The binder covers a largely helical surface on the core-binding domain of tyrosine recombinase XerC from Methylobacterium nodulans. This surface is a hydrophobic patch, with exposed backbone groups beside it and charged side chains around its rim. The binder is a nanobody (VHH).

Target sequence: PDLREAAAAWLAVLKTERRFSENTVEAYGRDLRQFLAHLARSGAAPDIPALVALKPRDLRAFMAARRAEGVSGRSLMRALAALRSFARHLD

Starting nanobody: QLQLVESGGGLVQAGGSLRLSCTASGSARYMGWFRQGPGKEREFVAVIDVSRPRTYYVDSVKGRFTISRDNAKNTLYLQMNSLKSEDTAVYYCAAIRFRSIPEYYWGKGTRVTVSS

The two are predicted to dock like this:
């Protein structure tokens, strides 16, 4: 709920104020969705508390799971950039 | 540098209440409480997003604990009711910054002991 709303606002800012390409905005949105899905698999609710409670090992586990699924190194680097961008939006 | 000082910890019987305070030298959008029980990792208890505002709690404390903030005093509170032995922990006030993962500015902690 709150996290979904924050994600929508973030993507709108990227498109309208930061003038990111539609392809980049779409890719960032997919990257965040994949991360939130990973958090849901661990039993954590995909809302603000899940992000507040994150530890570095949670991010590492996400990256490892994505590599095991065959995701390329370049796609992983983009996912990290997307997560950093979203984190700045929340801050 | 953001500085946080907790107070209000102590010994309390199960079923009792206690109110923790945290005075901050500055502000952050997200401020909250974490706790660390014996032999355990520090865990999330409650957080307030001061900009909305909006509060969030770990499930085990919902309905029993209330986080609040007095903006004029720059003070964060945690009202703890219906305390249980499993609530025994050192409670830490935190200011939280989001980078790629959360970064925390911690107080020194205040000890809460719940006895039967």
């Amino acid at each position: 709920p709150d996290l979904r709303e924050a994600a929508a606002a973030w993507l709108a800012v990227l498109k309208t104020e930061r003038r990111f390409s539609e392809n980049t905005v779409e890719a960032y949105g997919r990257d965040l969705r994949q991360f939130l899905a990973h958090l849901a698999r661990s039993g954590a609710a995909p809302d603000i508390p899940a992000l507040v409670a994150l530890k570095p090992r949670d991010l590492r586990a996400f990256m490892a799971a994505r590599r095991a699924e065959g995701v390329s190194g370049r796609s992983l680097m983009r996912a990290l950039a997307a997560l950093r961008s979203f984190a700045r939006h929340l801050d | 540098q953001l500085q946080l000082v907790e107070s209000g910890g102590g010994l309390v019987q199960a079923g009792g209440s206690l109110r923790l305070s945290c005075t901050a030298s500055g502000s952050a959008r997200y401020m909250g409480w974490f706790r660390q029980g014996p032999g355990k990792e520090r865990e999330f208890v409650a957080v307030i997003d001061v900009s909305r505002p909006r509060t969030y709690y770990v499930d085990s404390v919902k309905g029993r604990f209330t986080i609040s903030r007095d903006n004029a005093k720059n003070t964060l509170y945690l009202q703890m009711n219906s305390l249980k032995s499993e609530d025994t922990a050192v409670y830490y006030c935190a200011a939280i910054r989001f980078r790629s993962i959360p970064e925390y500015y911690w107080g020194k902690g205040t000890r809460v002991t719940v006895s039967s």

Residues are numbered sequentially along each chain, not by an antibody scheme. The target's patch includes I48, P49, V52, L54 and L90, with acidic D2 and D91 and basic K55 and R57 at its edges. All structures and binding effects here are computed, not measured. Each variant is made from the working design, the best so far, and compared with it. At first this is the starting nanobody.

## Variant 1: position 99

Changing R to A at position 99 is expected to reduce affinity sharply. The arginine only grazes target R84, A87 and R88, yet with alanine the nanobody cannot be placed reliably on the target. Such faint contacts do not explain so large a loss. R99 stays.

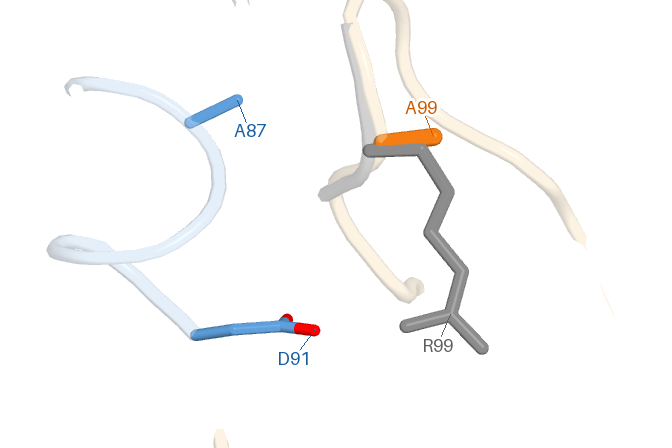
R to A at position 99 near target A87 and D91, with the old side chain gray, the new one orange and target residues blue. These views use one predicted model apiece and draw its polar contacts as dashes; a bond that most other predictions lack is treated as absent in the text.

## Variant 2: position 29

The edit R to Y at position 29 is expected to reduce affinity greatly and is dropped. The arginine hydrogen-bonds to the backbone of target L90, while the variant has no dependable binding arrangement. A rigid ring probably cannot put a hydrogen-bond donor where the flexible arginine does.

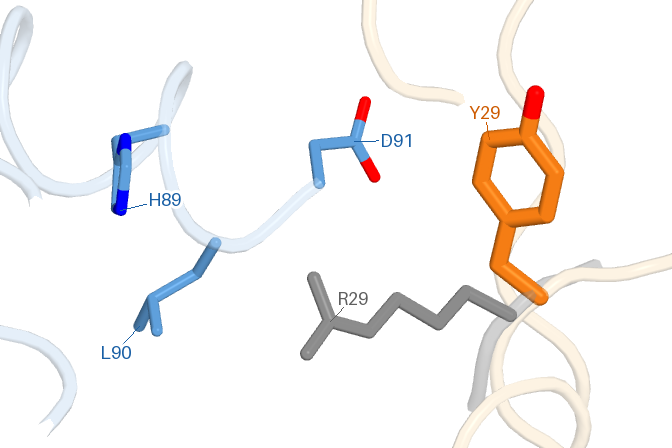
R to Y at position 29, laid onto the earlier design's pose, with target H89, L90 and D91.

## Variant 3: position 30

Going from Y to G at position 30 is expected to reduce affinity substantially, so Y30 remains. The tyrosine rests against target I48, and with glycine the nanobody's placement becomes uncertain. Removing the side chain likely uncovers that hydrophobic residue and may also loosen the binder's loop.

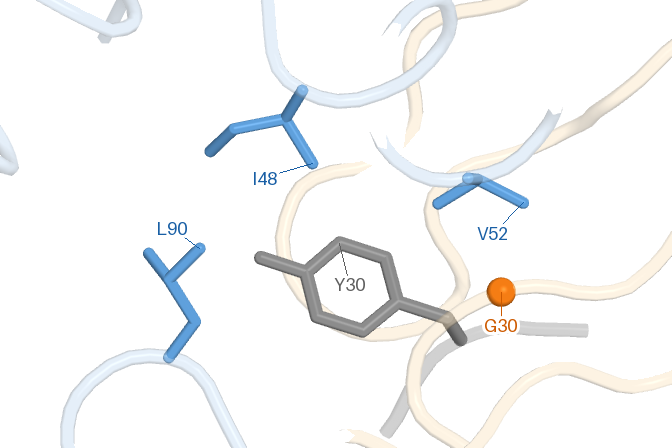
Y to G at position 30, with target I48, V52 and L90.

## Variant 4: position 96

This variant changes I to K at position 96, which is expected to reduce affinity markedly. Isoleucine lies against target V52, and no clear bound structure emerges with lysine. A charge beside the hydrophobic patch probably loses water without gaining a partner. The working design keeps I96.

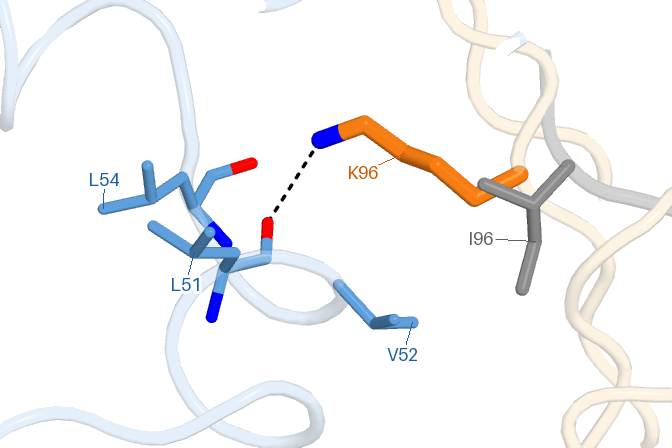
I to K at position 96, with target L51, V52 and L54.

## Variant 5: position 104

Y to V at position 104 is expected to reduce affinity by a wide margin and is set aside. Tyrosine hydrogen-bonds to the backbone of target V52 and L54. Valine has no polar side-chain group to do this, which may be why the modelled complex becomes unreliable.

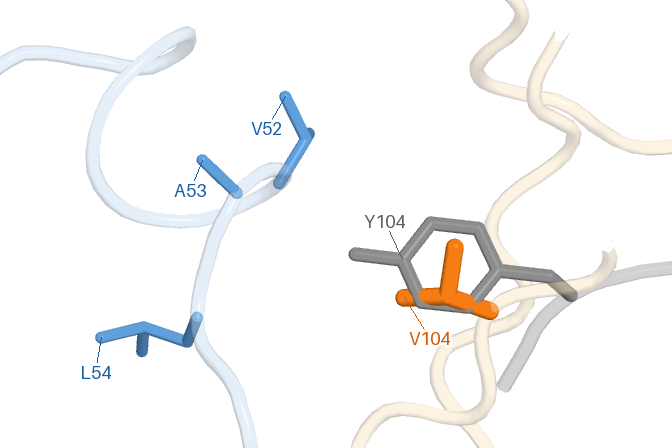
Y to V at position 104, with target V52, A53 and L54.

## Variant 6: position 104

The edit Y to S at position 104 is also expected to reduce affinity greatly. Serine retains a hydroxyl, but the variant finds no convincing fit. Together with the valine result, this suggests that bonding to the backbone of target V52 and L54 takes both a hydroxyl and the ring's reach. Y104 stays.

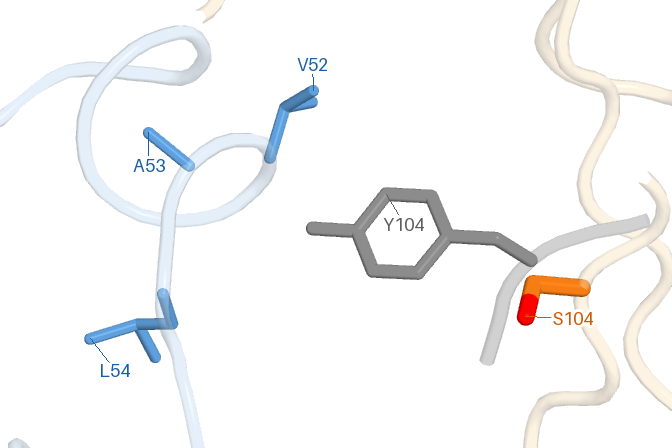
Y to S at position 104, laid onto the earlier design's pose, with target V52, A53 and L54.

## Variant 7: position 54

Changing R to K at position 54 is expected to leave affinity about the same. Lysine preserves the arginine's salt bridge to target D2 and also rests against that residue, so either positive side chain appears to serve. With no clear gain, the working design keeps R54.

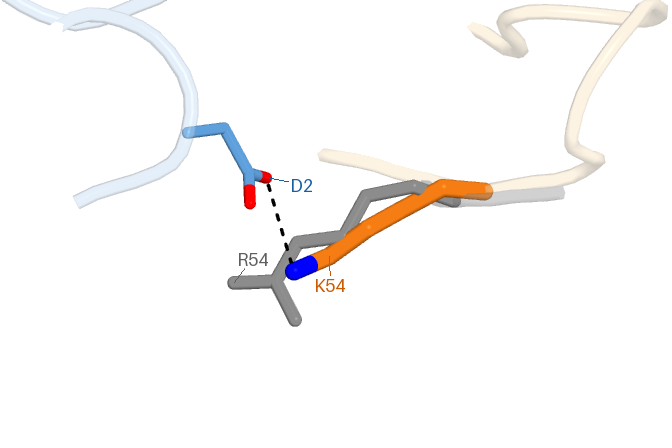
R to K at position 54, with target D2.

## Variant 8: position 56

Y to F at position 56 is expected to reduce affinity sharply and is not kept. The tyrosine lies against target D2, I48 and P49 and hydrogen-bonds to D2. Phenylalanine lacks only the hydroxyl, which points to that bond as the cause, although the variant's placement is too uncertain to show it.

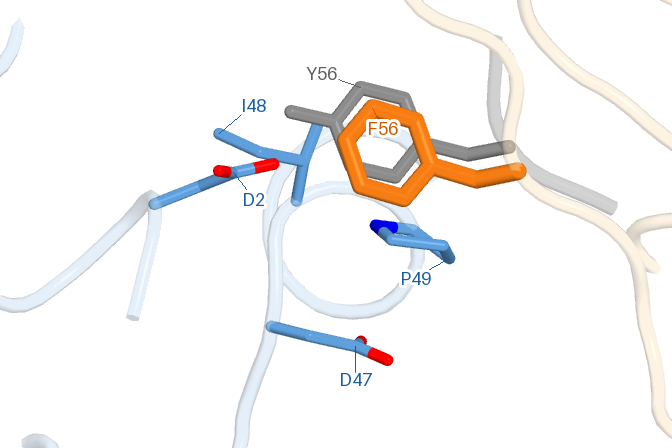
Y to F at position 56, with target D2, D47, I48 and P49.

## Variant 9: position 52

Here the edit is R to D at position 52, and it is expected to reduce affinity substantially. The arginine only brushes target D2 and E5, and the variant has no well-defined bound position. Both target residues are acidic, so reversing the charge may turn attraction into repulsion even without close contact. The binder keeps R52.

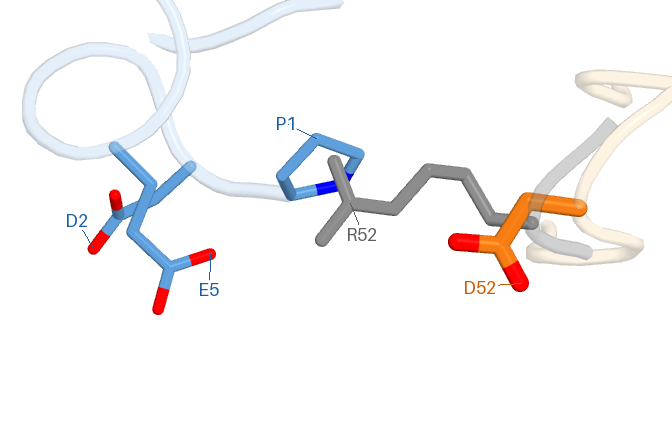
R to D at position 52, with target P1, D2 and E5.

## Variant 10: position 98

Going from F to R at position 98 is expected to reduce affinity greatly, and the edit is discarded. Phenylalanine nestles among target L51, V52, A87, L90 and D91, and its backbone hydrogen-bonds to D91. Arginine yields no trustworthy complex, probably because this mostly nonpolar site accommodates a charge poorly.

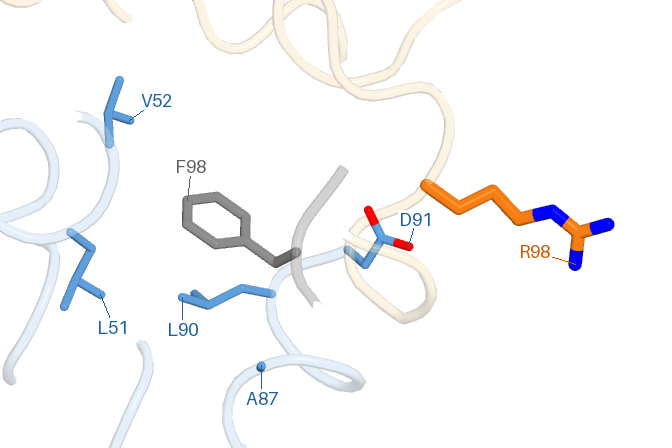
F to R at position 98, laid onto the earlier design's pose, with target L51, V52, A87, L90 and D91.

## Variant 11: position 97

R to P at position 97 is expected to reduce affinity markedly. Arginine forms a salt bridge with target D91, whereas the proline variant cannot be positioned with confidence. Proline removes the charge and restricts the backbone, so it may also displace the binder's neighbouring F98. R97 remains.

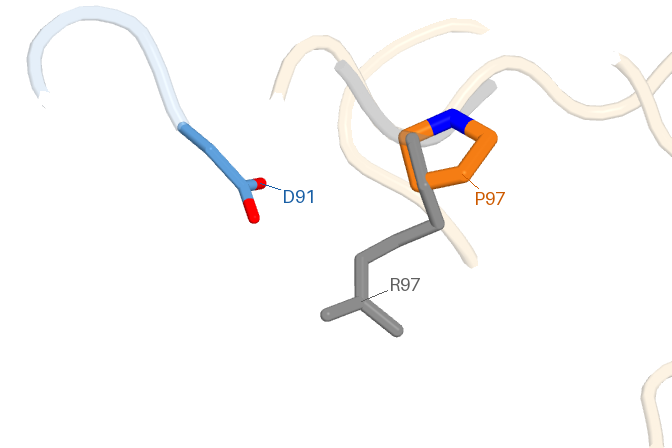
R to P at position 97, with target D91.

## Variant 12: position 99

The edit R to L at position 99 is expected to reduce affinity steeply and is dropped. The arginine's glancing contacts with target R84, A87 and R88 give way to an uncertain complex. Since neither alanine nor the larger leucine can stand in, positive charge near target D91 may be what matters.

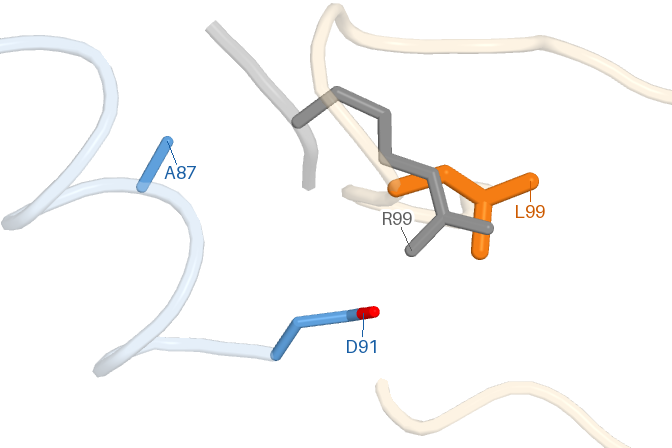
R to L at position 99, with target A87 and D91.

## Variant 13: position 29

Changing R to S at position 29 is expected to reduce affinity greatly, so R29 stays. No reliable binding arrangement emerges, and serine is probably too short to reach the backbone of target L90. Like tyrosine, it lacks arginine's combination of length, flexibility and charge.

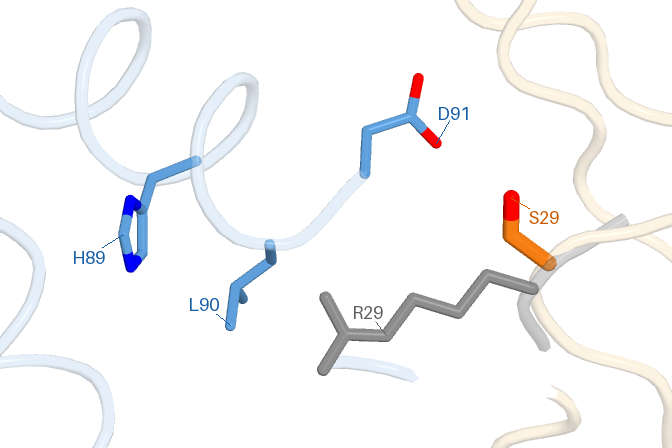
R to S at position 29, laid onto the earlier design's pose, with target H89, L90 and D91.

## Variant 14: position 30

Y to W at position 30 is expected to enhance affinity greatly. Tryptophan keeps the contact with target I48 and adds a hydrogen bond to the backbone of target L90. Elsewhere, binder P102 gains contact with target V52.

The indole ring seems well suited to a place where a hydrophobic side chain lies near exposed backbone, since it offers a broad nonpolar face together with an NH donor. Glycine offers neither. W30 joins the working design.

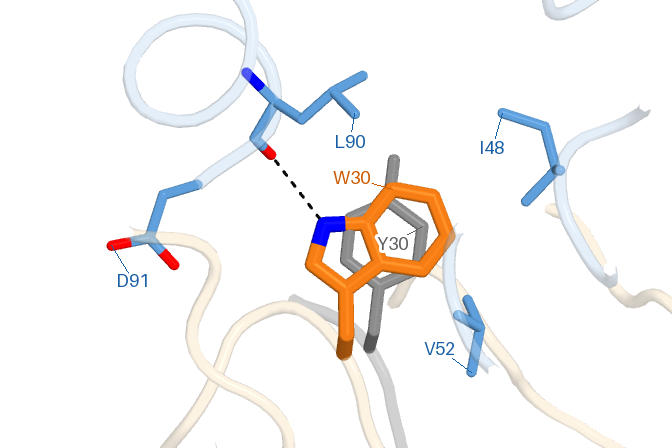
Y to W at position 30, with target I48, V52, L90 and D91.

## Variant 15: position 56

With W30 in place, Y to F at position 56 is expected to reduce affinity. The ring still lies against target D2, I48 and P49, but the hydrogen bond to D2 is gone. Because the other contacts survive, this supports a role for the hydroxyl more directly than variant 8 does. Y56 is retained.

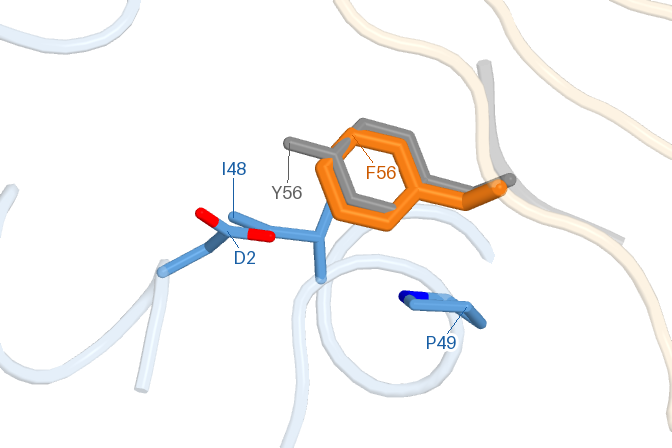
Y to F at position 56, with target D2, I48 and P49.

## Variant 16: position 98

This variant changes F to L at position 98, which is expected to enhance affinity. Leucine gives up target L51 but still meets V52, A87, L90 and D91, and the backbone hydrogen bond to D91 persists. Nearby, binder R99 gains a salt bridge to target D91 as binder R97 loses contact with it, and binder I101 reaches target L54.

The smaller hydrophobic side chain may let the loop settle more favorably, so the benefit could come through its neighbours. L98 is carried forward with W30.

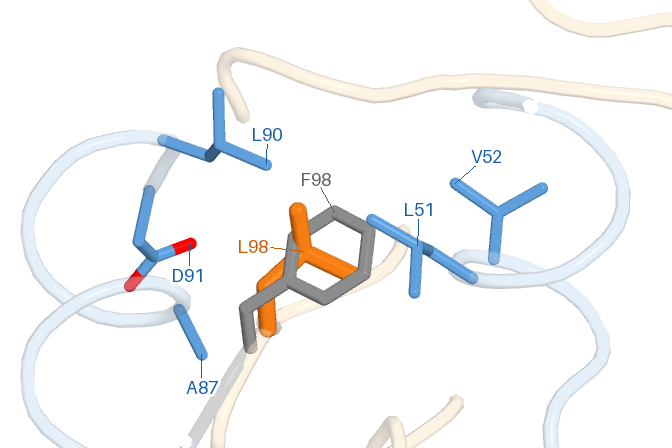
F to L at position 98, with target L51, V52, A87, L90 and D91.

## Variant 17: position 101

Going from I to V at position 101 is expected to leave affinity essentially unchanged. Valine keeps the contacts with target P56 and L59 and trades L54 for K55. This part of the surface apparently tolerates a slightly shorter hydrophobic group. The working design retains I101.

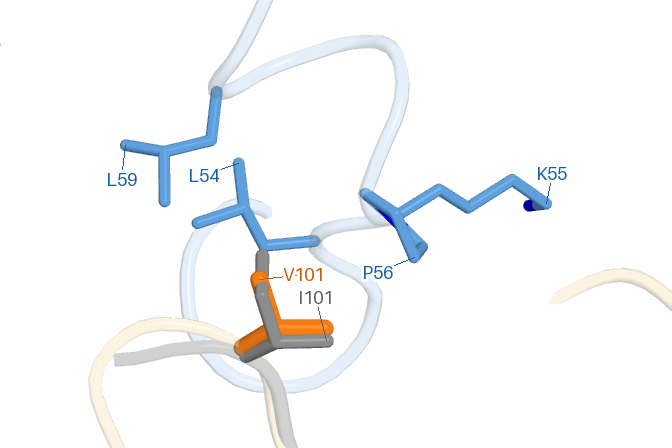
I to V at position 101, with target L54, K55, P56 and L59.

## Variant 18: position 98

L to I at position 98 is expected to reduce affinity sharply. Isoleucine keeps the contacts with target A87, L90 and D91, including the backbone hydrogen bond, but loses V52. The two side chains are isomers, so shape is the likely cause: branching closer to the backbone may keep isoleucine from spanning the site. L98 stays.

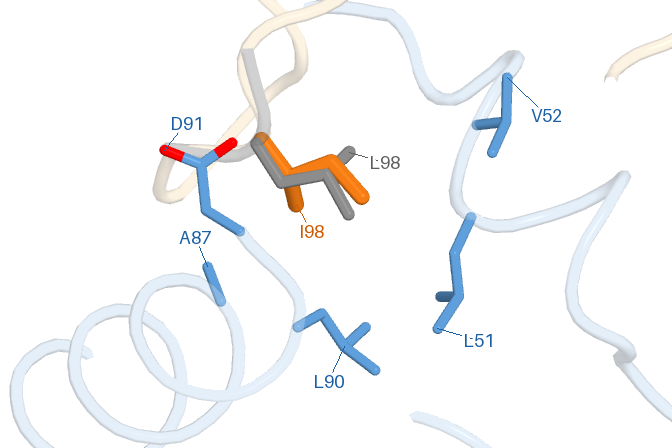
L to I at position 98, with target L51, V52, A87, L90 and D91.

## Variant 19: position 101

The edit I to A at position 101 is expected to reduce affinity substantially and is not kept. Isoleucine covers target L54, P56 and L59, while alanine makes no consistent contact. Binder F44 and L98 also lose target V52, and binder R99 loses its salt bridge to target D91. Since valine is tolerated, a minimum of hydrophobic bulk here seems to keep the wider interface seated.

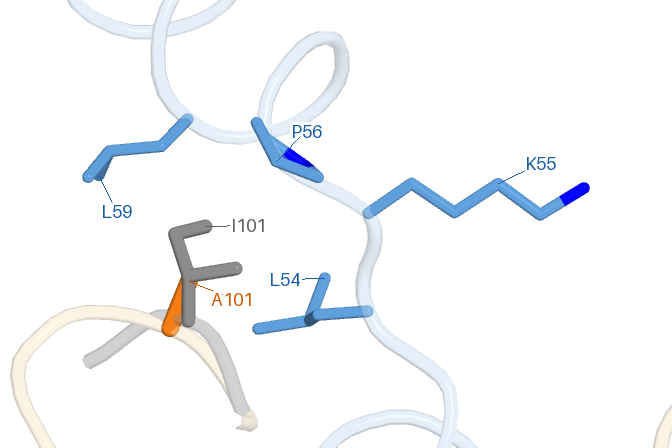
I to A at position 101, with target L54, K55, P56 and L59.

## The resulting design

The best design overall is variant 16, which carries Y to W at position 30 and F to L at position 98. Together these edits are expected to enhance affinity greatly over the starting nanobody, and the interface is predicted with confidence.

Final sequence: QLQLVESGGGLVQAGGSLRLSCTASGSARWMGWFRQGPGKEREFVAVIDVSRPRTYYVDSVKGRFTISRDNAKNTLYLQMNSLKSEDTAVYYCAAIRLRSIPEYYWGKGTRVTVSS

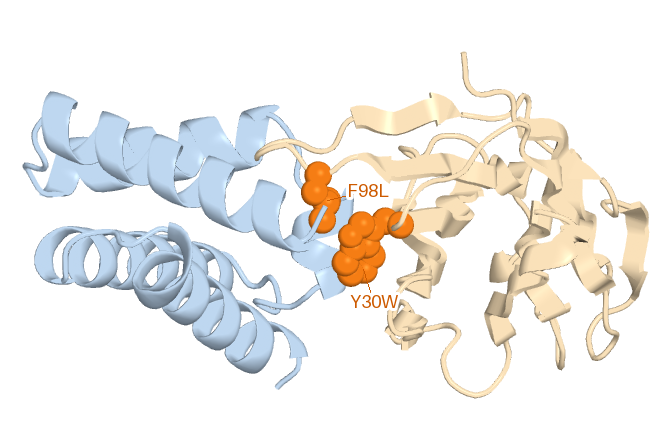
The whole final complex, with the target pale blue, the binder pale orange and the changed side chains, W30 and L98, as orange spheres.

## What this target wants

The predictions favor well-fitted hydrophobic side chains over the target's patch. Leucine does best of those tried at binder position 98, spanning target V52, A87 and L90. Isoleucine or valine at position 101 covers target P56 and L59. Binder F44, V47 and P102 also meet target V52, though no edit tests them.

Around the patch, the predictions favor long or aromatic hydrogen-bond donors: binder R29 and W30 for the backbone of target L90, binder Y104 for the backbone of target V52, and binder Y56 for target D2. The acidic edges suit positive charge, with arginine or lysine at binder position 54 facing target D2 and arginine at position 99 facing target D91. At the basic edge, the untested binder E41 pairs with target R57.

In the binder, the predictions argue against positive charge at 96 or 98, isoleucine at 98, aspartate at 52 and proline at 97. They also disfavor small side chains at 30 or 104, alanine at 101, losing the hydroxyl at 56, and giving up the arginine at 29 or 99.